The target is a YbjN domain-containing protein from Alistipes, or possibly one domain of it. Its binding site lies mostly across a set of strands, where aromatic and small side chains mingle with charged ones.

Target sequence: MKKLSLVLLLLAGTFFTLQAQQSTQDIIRSYLKSEGYTPTTDEDGHIAFKVQGITCYAIAREVGLGCNVVQVTTAFKTEIPYEKLLEKSNAFNRNKFIAKCIASRSNPENYYSISMEFISDNQANTETQIAYSLQLIPIWVEEFKTMVAEE

The starting point is a minibinder of 87 residues, which meets the site mainly through its third helix: MEKFTLEEFLEKLNSDAVKEVADAQYEALLEDFRKHHPDEDEDEIENMAAAKYLIRIDDMKFEMLRLFLAGNFDEDDFEDIVDEYRR

Computed backbone of the complex, before any changes:
């Protein structure tokens, strides 16, 4: 009788483990909620939330080997000329860790984005990287706004 | 059907078809955000639409990149992905 019970216990344990496993999007959503944010998920599966009044998005994209590229990003429309945005974004990128600022030419107004991107294959790393993104995004947004207001 | 070479892949990423799909996305996103966020000010609506626009373009290109890296990206795949995002 112990062999049958052991088999059932192993099957139940395996099934239990599978049910407990979370997608990277679920990990991000749960972490944001636990930190006091109010994330929503749109019809594309993108997670939207506000940090210090700034609307941000978090997206996990599978890249194989059990890994995801995770992107935390925000964007702003602006009347600032594209050439100035390009110059300042290059200066920003040269002087910042793990951040990406992109200037985009558009009609009728230009825009820029500030992103943090990383690769993750586990919950702890995902939560750590999101925690850094939450802290840094608002700082980088304010810094970039100051940079482009000069001149 | 032959899978794209690296040069062909890069040409498709920068193609007019991708640019046209991208341009069509922004106005639809603006309308959707206005509808679903009626209390939000217009500058914030425009910022949200700009962010989603960029994210959707990244989604489309990432799907192409993933297929290319797997050796599974050809003209039929390109057309299917572009059609998916054209709406």
């Amino acid at each position: 009788m112990k062999k049958l019970s052991l088999v059932l216990l192993l099957l139940a344990g395996t099934f239990f483990t599978l049910q407990a496993q979370q997608s990277t999007q679920d990990i991000i959503r749960s972490y944001l909620k636990s930190e006091g944010y109010t994330p929503t998920t749109d019809e594309d599966g993108h997670i939207a939330f506000k940090v210090q009044g700034i609307t941000c998005y978090a997206i996990a994209r599978e890249v194989g080997l059990g890994c995801n590229v995770v992107q935390v990003t925000t964007a702003f429309k602006t009347e600032i000329p594209y050439e100035k945005l390009l110059e300042k974004s290059n200066a920003f990128n040269r002087n910042k860790f793990i951040a990406k600022c992109i200037a985009s030419r558009s009609n009728p107004e230009n825009y820029y984005s500030i992103s943090m991107e990383f690769i993750s294959d586990n919950q702890a790393n995902t939560e750590t990287q999101i925690a850094y993104s939450l802290q840094l995004i608002p700082i980088w947004v304010e810094e970039f706004k100051t940079m482009v207001a000069e001149e | 059907m032959e899978k794209f070479t690296l040069e062909e892949f890069l040409e498709k990423l920068n193609s007019d078809a991708v640019k046209e799909v991208a341009d069509a996305q922004y106005e639809a996103l603006l309308e959707d955000f206005r509808k679903h966020h009626p209390d939000e000010d217009e500058d914030e609506i425009e910022n949200m639409a700009a962010a989603k626009y960029l994210i959707r373009i990244d989604d489309m290109k990432f799907e192409m990149l993933r297929l290319f890296l797997a050796g599974n990206f050809d003209e039929d795949d390109f057309e299917d992905i572009v059609d998916e995002y054209r709406r």

Every complex here is modelled, and every binding outcome is a prediction drawn from those models. Edits are made to the binder and judged against the template, the best design so far.

Would you order M48L+F62Y, expecting better binding? Binder M48 rests on target T55, and F62 on target R61, E62 and V63. Binding is predicted to drop. L48 adds target Y57, while Y62 trades target E62 for V69. The added hydroxyl may suit this spot poorly, though the contacts show no clear cause.

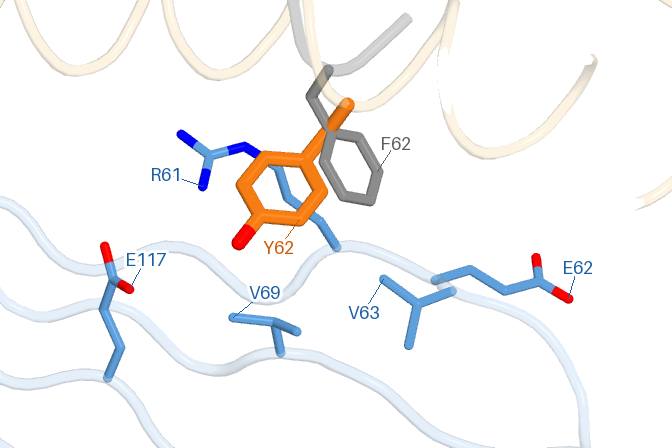
F62Y by target R61, E62, V63 and V69, with the old side chain gray, the new one orange and the target blue. Throughout, dashed lines are the polar contacts of just the one model drawn; the text follows the consensus of the predictions, so the two can differ.

Does A51W+D58N bind more tightly in the model? Binder A51 lies against target Y57, and D58 hydrogen-bonds to target Q71. No, it is predicted to bind far less tightly, with no reliable placement on the target. Tryptophan probably cannot fit where a methyl group sat.

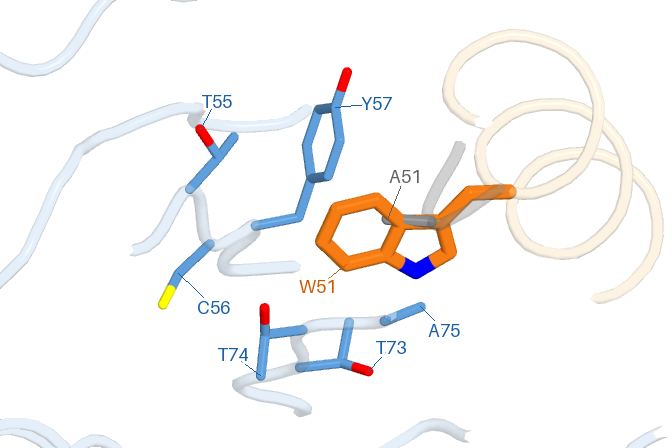
A51W among target T55, Y57, T73 and A75.

What is N47V+F62K likely to do? Binder N47 touches target F76 and hydrogen-bonds to the backbone of target K77, while F62 covers target R61 to V63. It is expected to diminish binding severely, and the model finds no convincing arrangement. Valine cannot make that hydrogen bond, and lysine brings positive charge near target R61, so either could be responsible.

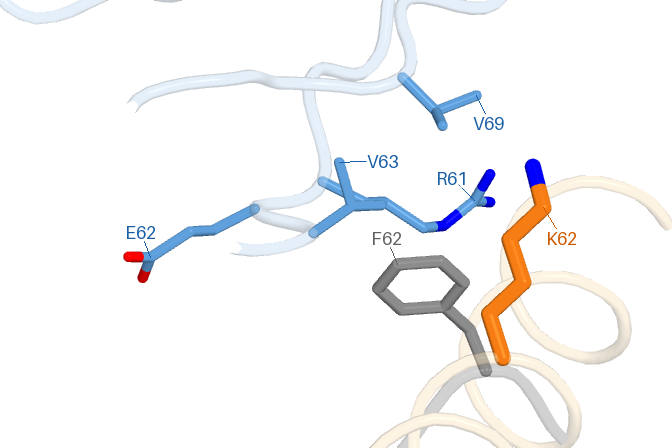
F62K, laid onto the earlier design's pose, near target R61, E62 and V63.

True or false: H37E+E46Q weakens predicted binding? Binder H37 has no lasting target contact, and E46 leans on target K77 close to the like charge of target E109. False; it is predicted to bind more tightly. Q46 still leans on K77 and E37 stays out of contact, so relief of repulsion is a plausible reason. This design becomes the template.

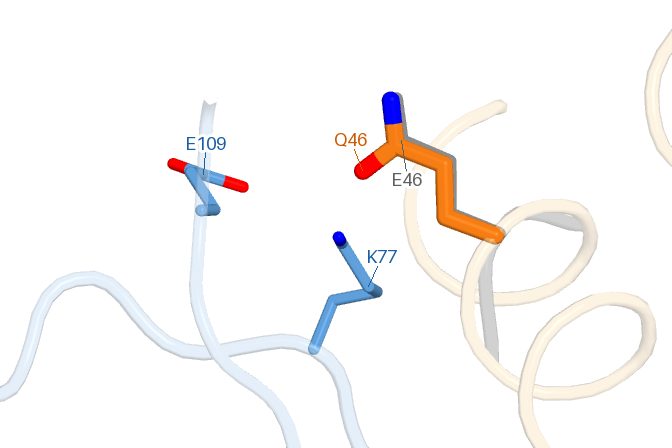
E46Q beside target K77 and E109.

Is modelled binding impaired by A50P+L54F+D58N? Binder A50 touches target K77 and Y111, L54 also touches Y111, and D58 hydrogen-bonds to target Q71 near the like-charged E117. Yes, the prediction is weaker binding. The binder shifts: P50 meets target A75, F76 and K77, F54 spreads over target T73, I102, Y111 and S113, and N58 only grazes the surface. Binder E40 and E44 lose their bonds to target K50 and T55. Proline may strain the helix, or the larger ring may displace it.

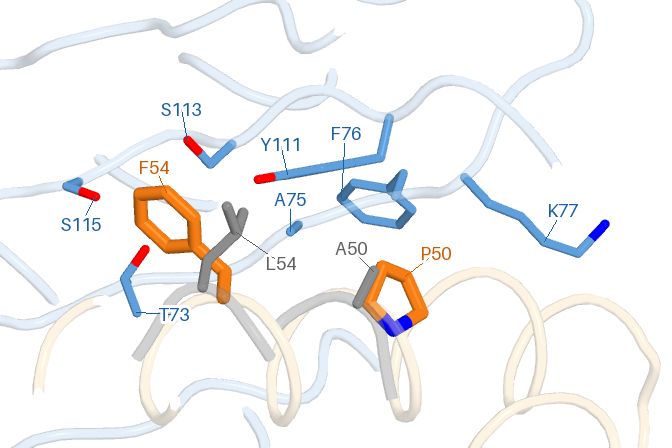
L54F and A50P near target T73, A75, K77 and Y111.

After M48L+I55L, how well is the binder expected to bind? Binder M48 rests on target T55, and I55 nestles among target H46, Y57, I59 and T73. It is predicted to bind about as well as before, so the template stands. L48 gains target Y57, L55 loses target I59, and the salt bridge from binder E40 to target K50 lapses. Leucine seems tolerable at both positions, which casts some suspicion on F62Y in the first design.

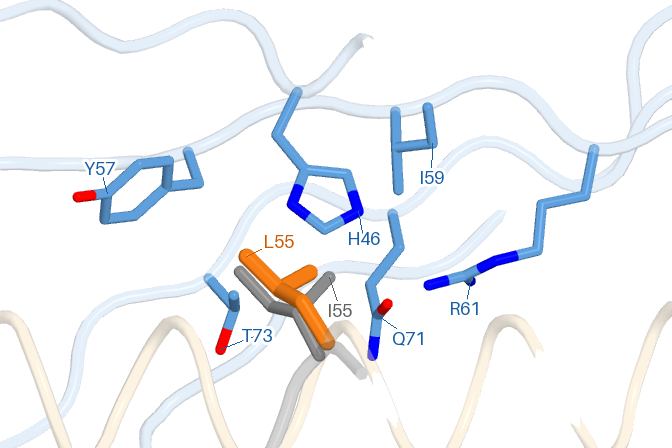
I55L among target H46, Y57, I59 and T73.

Would L54S+D59H be worth ordering for better predicted binding? Binder L54 touches target Y111, while D59 hydrogen-bonds to target H46 and pairs with target R61. Predicted binding drops steeply, and no dependable complex emerges. Serine gives up hydrophobic surface and histidine gives up the negative charge, and both losses may matter.

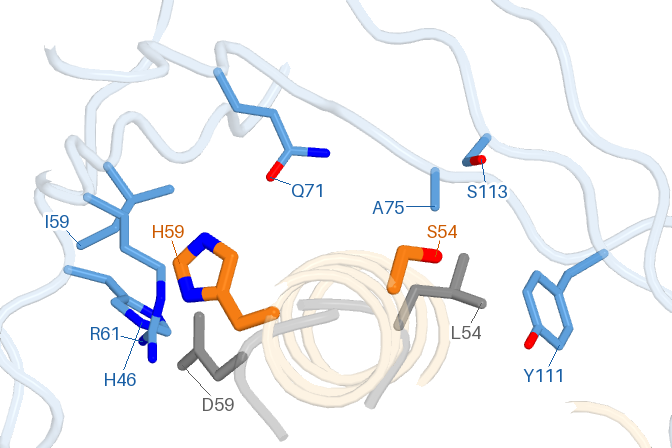
D59H and L54S with target H46, R61 and Y111.

Does K52Q+I55F tighten the modelled binding? Binder K52 forms salt bridges with target D42 and D44, hydrogen-bonds to H46 and lies along Y57, while binder I55 sits among target H46, Y57, I59 and T73. No, predicted binding is much weaker, with no trustworthy pose. Glutamine cannot balance the acidic patch, and phenylalanine may crowd its neighbours.

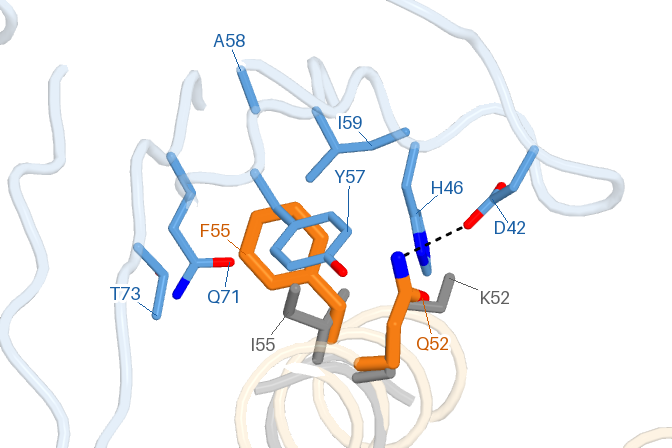
I55F and K52Q by target D42, H46, Y57 and I59.

What might K52R+D59F do? Binder K52 pairs with target D42 and D44, D59 pairs with target R61, and both hydrogen-bond to target H46. The edits are predicted to diminish binding greatly, leaving its geometry uncertain. Arginine keeps the charge but changes the shape, while phenylalanine removes the partner for R61. Their effects cannot be separated.

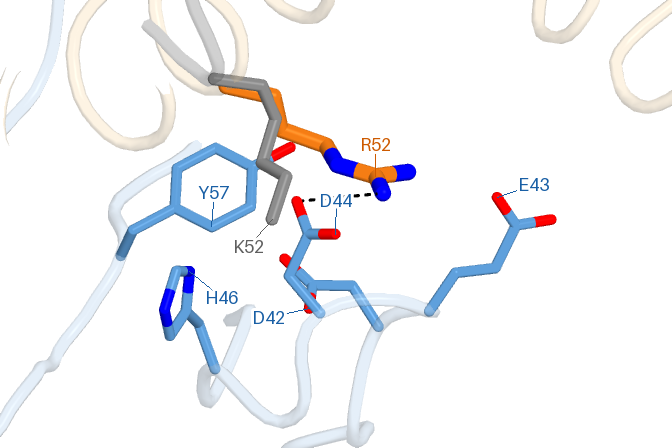
K52R near target D42, D44, H46 and Y57.

True or false: E40L+E44L+N47L lowers predicted affinity? Binder E40 pairs with target K50, E44 hydrogen-bonds to target T55, and N47 to the backbone of target K77. True, and by a wide margin; the model cannot place the binder with confidence. Leucine makes none of those bonds, and its greasy surface apparently does not compensate.

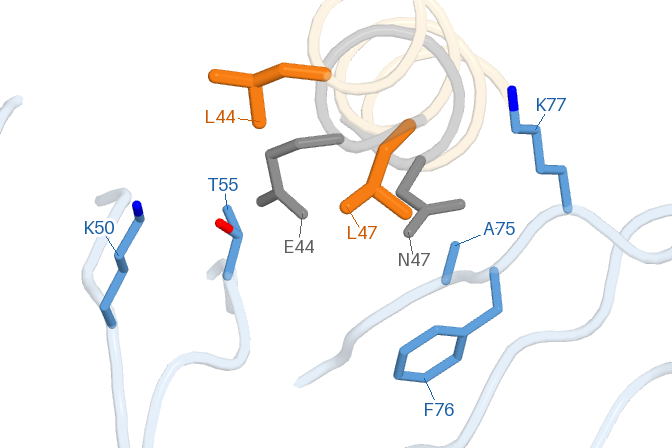
N47L and E44L near target K50, T55, F76 and K77.

Does E40M+E44A+I55F impair computed binding? Binder E40 and E44 hold target K50 and T55, and I55 sits against target H46, Y57, I59 and T73. Yes, heavily in the prediction, with no credible docking. This design repeats suspects from earlier ones, lost polar bonds and a bulky ring at 55, without isolating either.

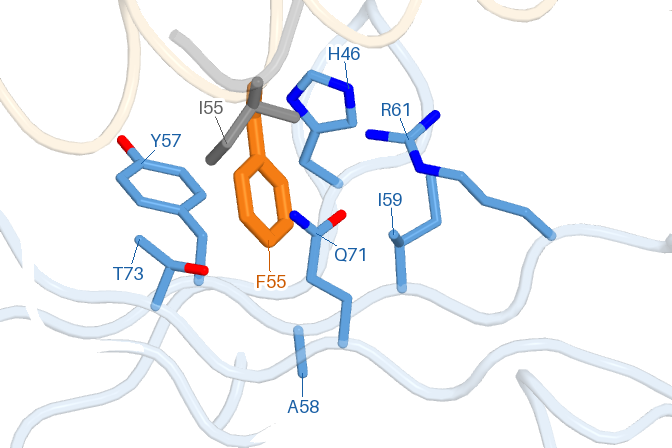
I55F among target H46, Y57, I59 and T73.

How well does the binder do after E31A+A50Y+Y53M? Binder E31 makes no regular target contact, A50 touches target K77 and Y111, and Y53 lies on Y111 and hydrogen-bonds to it. It is predicted to bind better than before. Y50 reaches target A75, S104 and Y111, hydrogen-bonding to S104, while A31 and M53 make no persistent contact. Binder D43 also gains a salt bridge to target K77. The ring may fill space better from position 50 than from 53. All three edits enter the template.

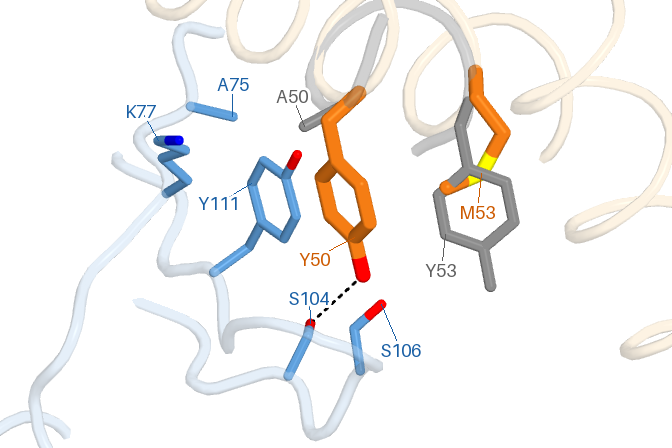
A50Y and Y53M near target A75, K77, S104 and Y111.

Would you order M48T+R56K, expecting a gain? Binder M48 rests on target T55, and R56 pairs with target E43 and D44. Binding is predicted to fall sharply. T48 only brushes target Y57, K56 keeps D44 but loses E43, and binder A51 loses target T74 and A75. Threonine, short and a poor helix former, may unseat this stretch, though the lysine could contribute.

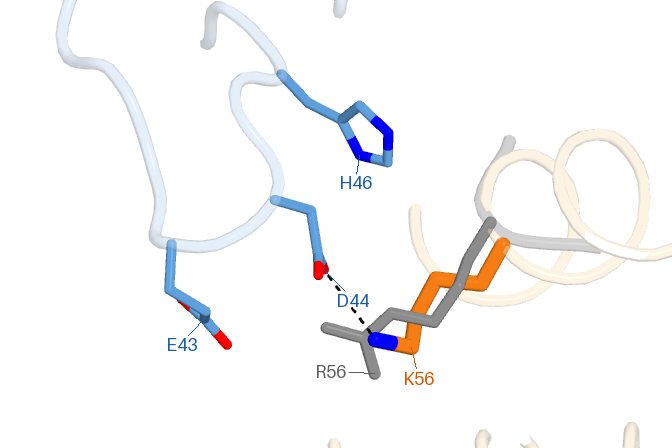
R56K beside target E43, D44 and H46.

Is H36N+I55V modelled as binding more tightly? Binder H36 has no stable target contact, and I55 now touches target H46, Y57, I59 and Q71. Yes, predicted binding is tighter, and this design becomes the template. N36 stays out of contact, while V55 touches target H46 and T73 and keeps a backbone hydrogen bond to R61. A smaller side chain may let the helix settle, but the contacts do not really explain the gain.

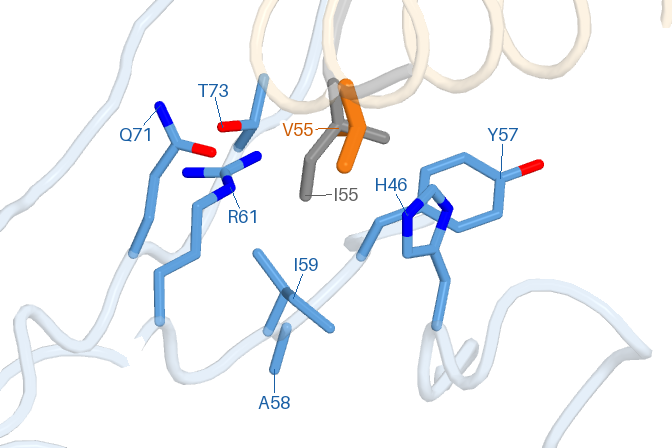
I55V among target H46, Y57, I59 and T73.

What is K52T+R66H likely to do? Binder K52 engages target D42, D44, H46 and Y57, and R66 hydrogen-bonds to the backbone of target E62. It is expected to diminish binding a great deal. H66 keeps that bond, but T52 is left with only a hydrogen bond to Y57. Losing the lysine's reach and charge is the likelier cause.

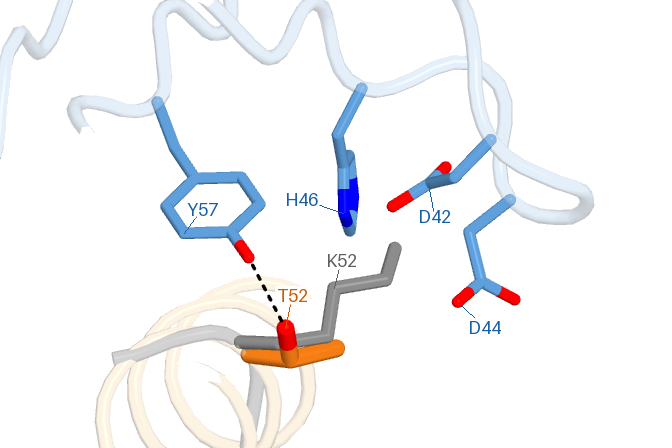
K52T near target D42, D44, H46 and Y57.

True or false: L54I+R56Y loosens predicted binding? Binder L54 now just skims target A75 and S113, and R56 pairs with target E43 and D44. False; it is predicted to bind more tightly, and both edits are kept. I54 and binder M53 now meet target Y111, and Y56 lies against target D44. Improved packing may outweigh the lost salt bridges, which suggests that charge at 56 is dispensable.

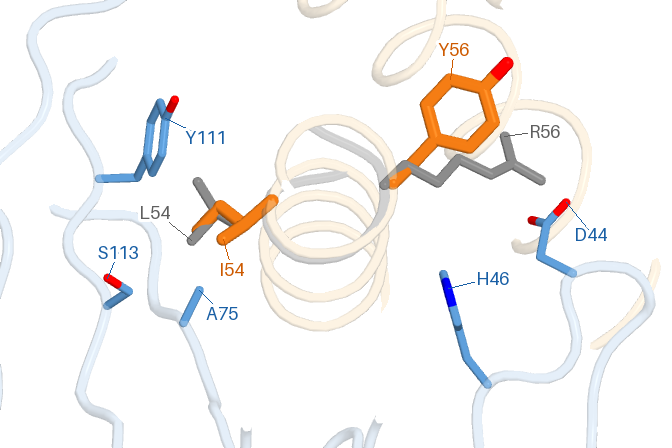
R56Y and L54I, with the old binder laid onto the new pose, near target D44, H46 and Y111.

That design is the best overall, predicted to bind far better than the start and with a confidently modelled interface. It carries E31A+H36N+H37E+E46Q+A50Y+Y53M+L54I+I55V+R56Y.

Final sequence: MEKFTLEEFLEKLNSDAVKEVADAQYEALLADFRKNEPDEDEDEIQNMAYAKMIVYIDDMKFEMLRLFLAGNFDEDDFEDIVDEYRR

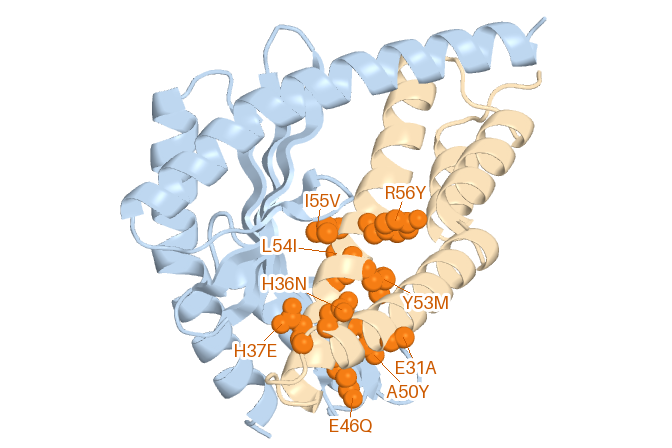
The final complex, with the target pale blue, the binder pale orange and side chains that differ from the start as orange spheres.

So what does this target want? The predictions favor a helix with polar anchors: binder K52 for target D42 and D44, D59 for target H46 and R61, and D58 for target Q71. At one end, they favor keeping binder E40, E44 and N47 for target K50, T55 and the K77 backbone, with neutral Q46 in place of an acid near target E109.

For packing, they favor a small binder residue at 51 and a compact aliphatic one at 55 against target Y57, methionine or leucine at 48 on target T55, and phenylalanine at 62 by target V63. Binder Y50, M53 and I54 gather around target Y111, and Y56 covers target D44. The predictions disfavor large rings at 51 and 55, proline within the helix, and replacing the polar anchors. Since the edits always came in groups, each preference remains an inference.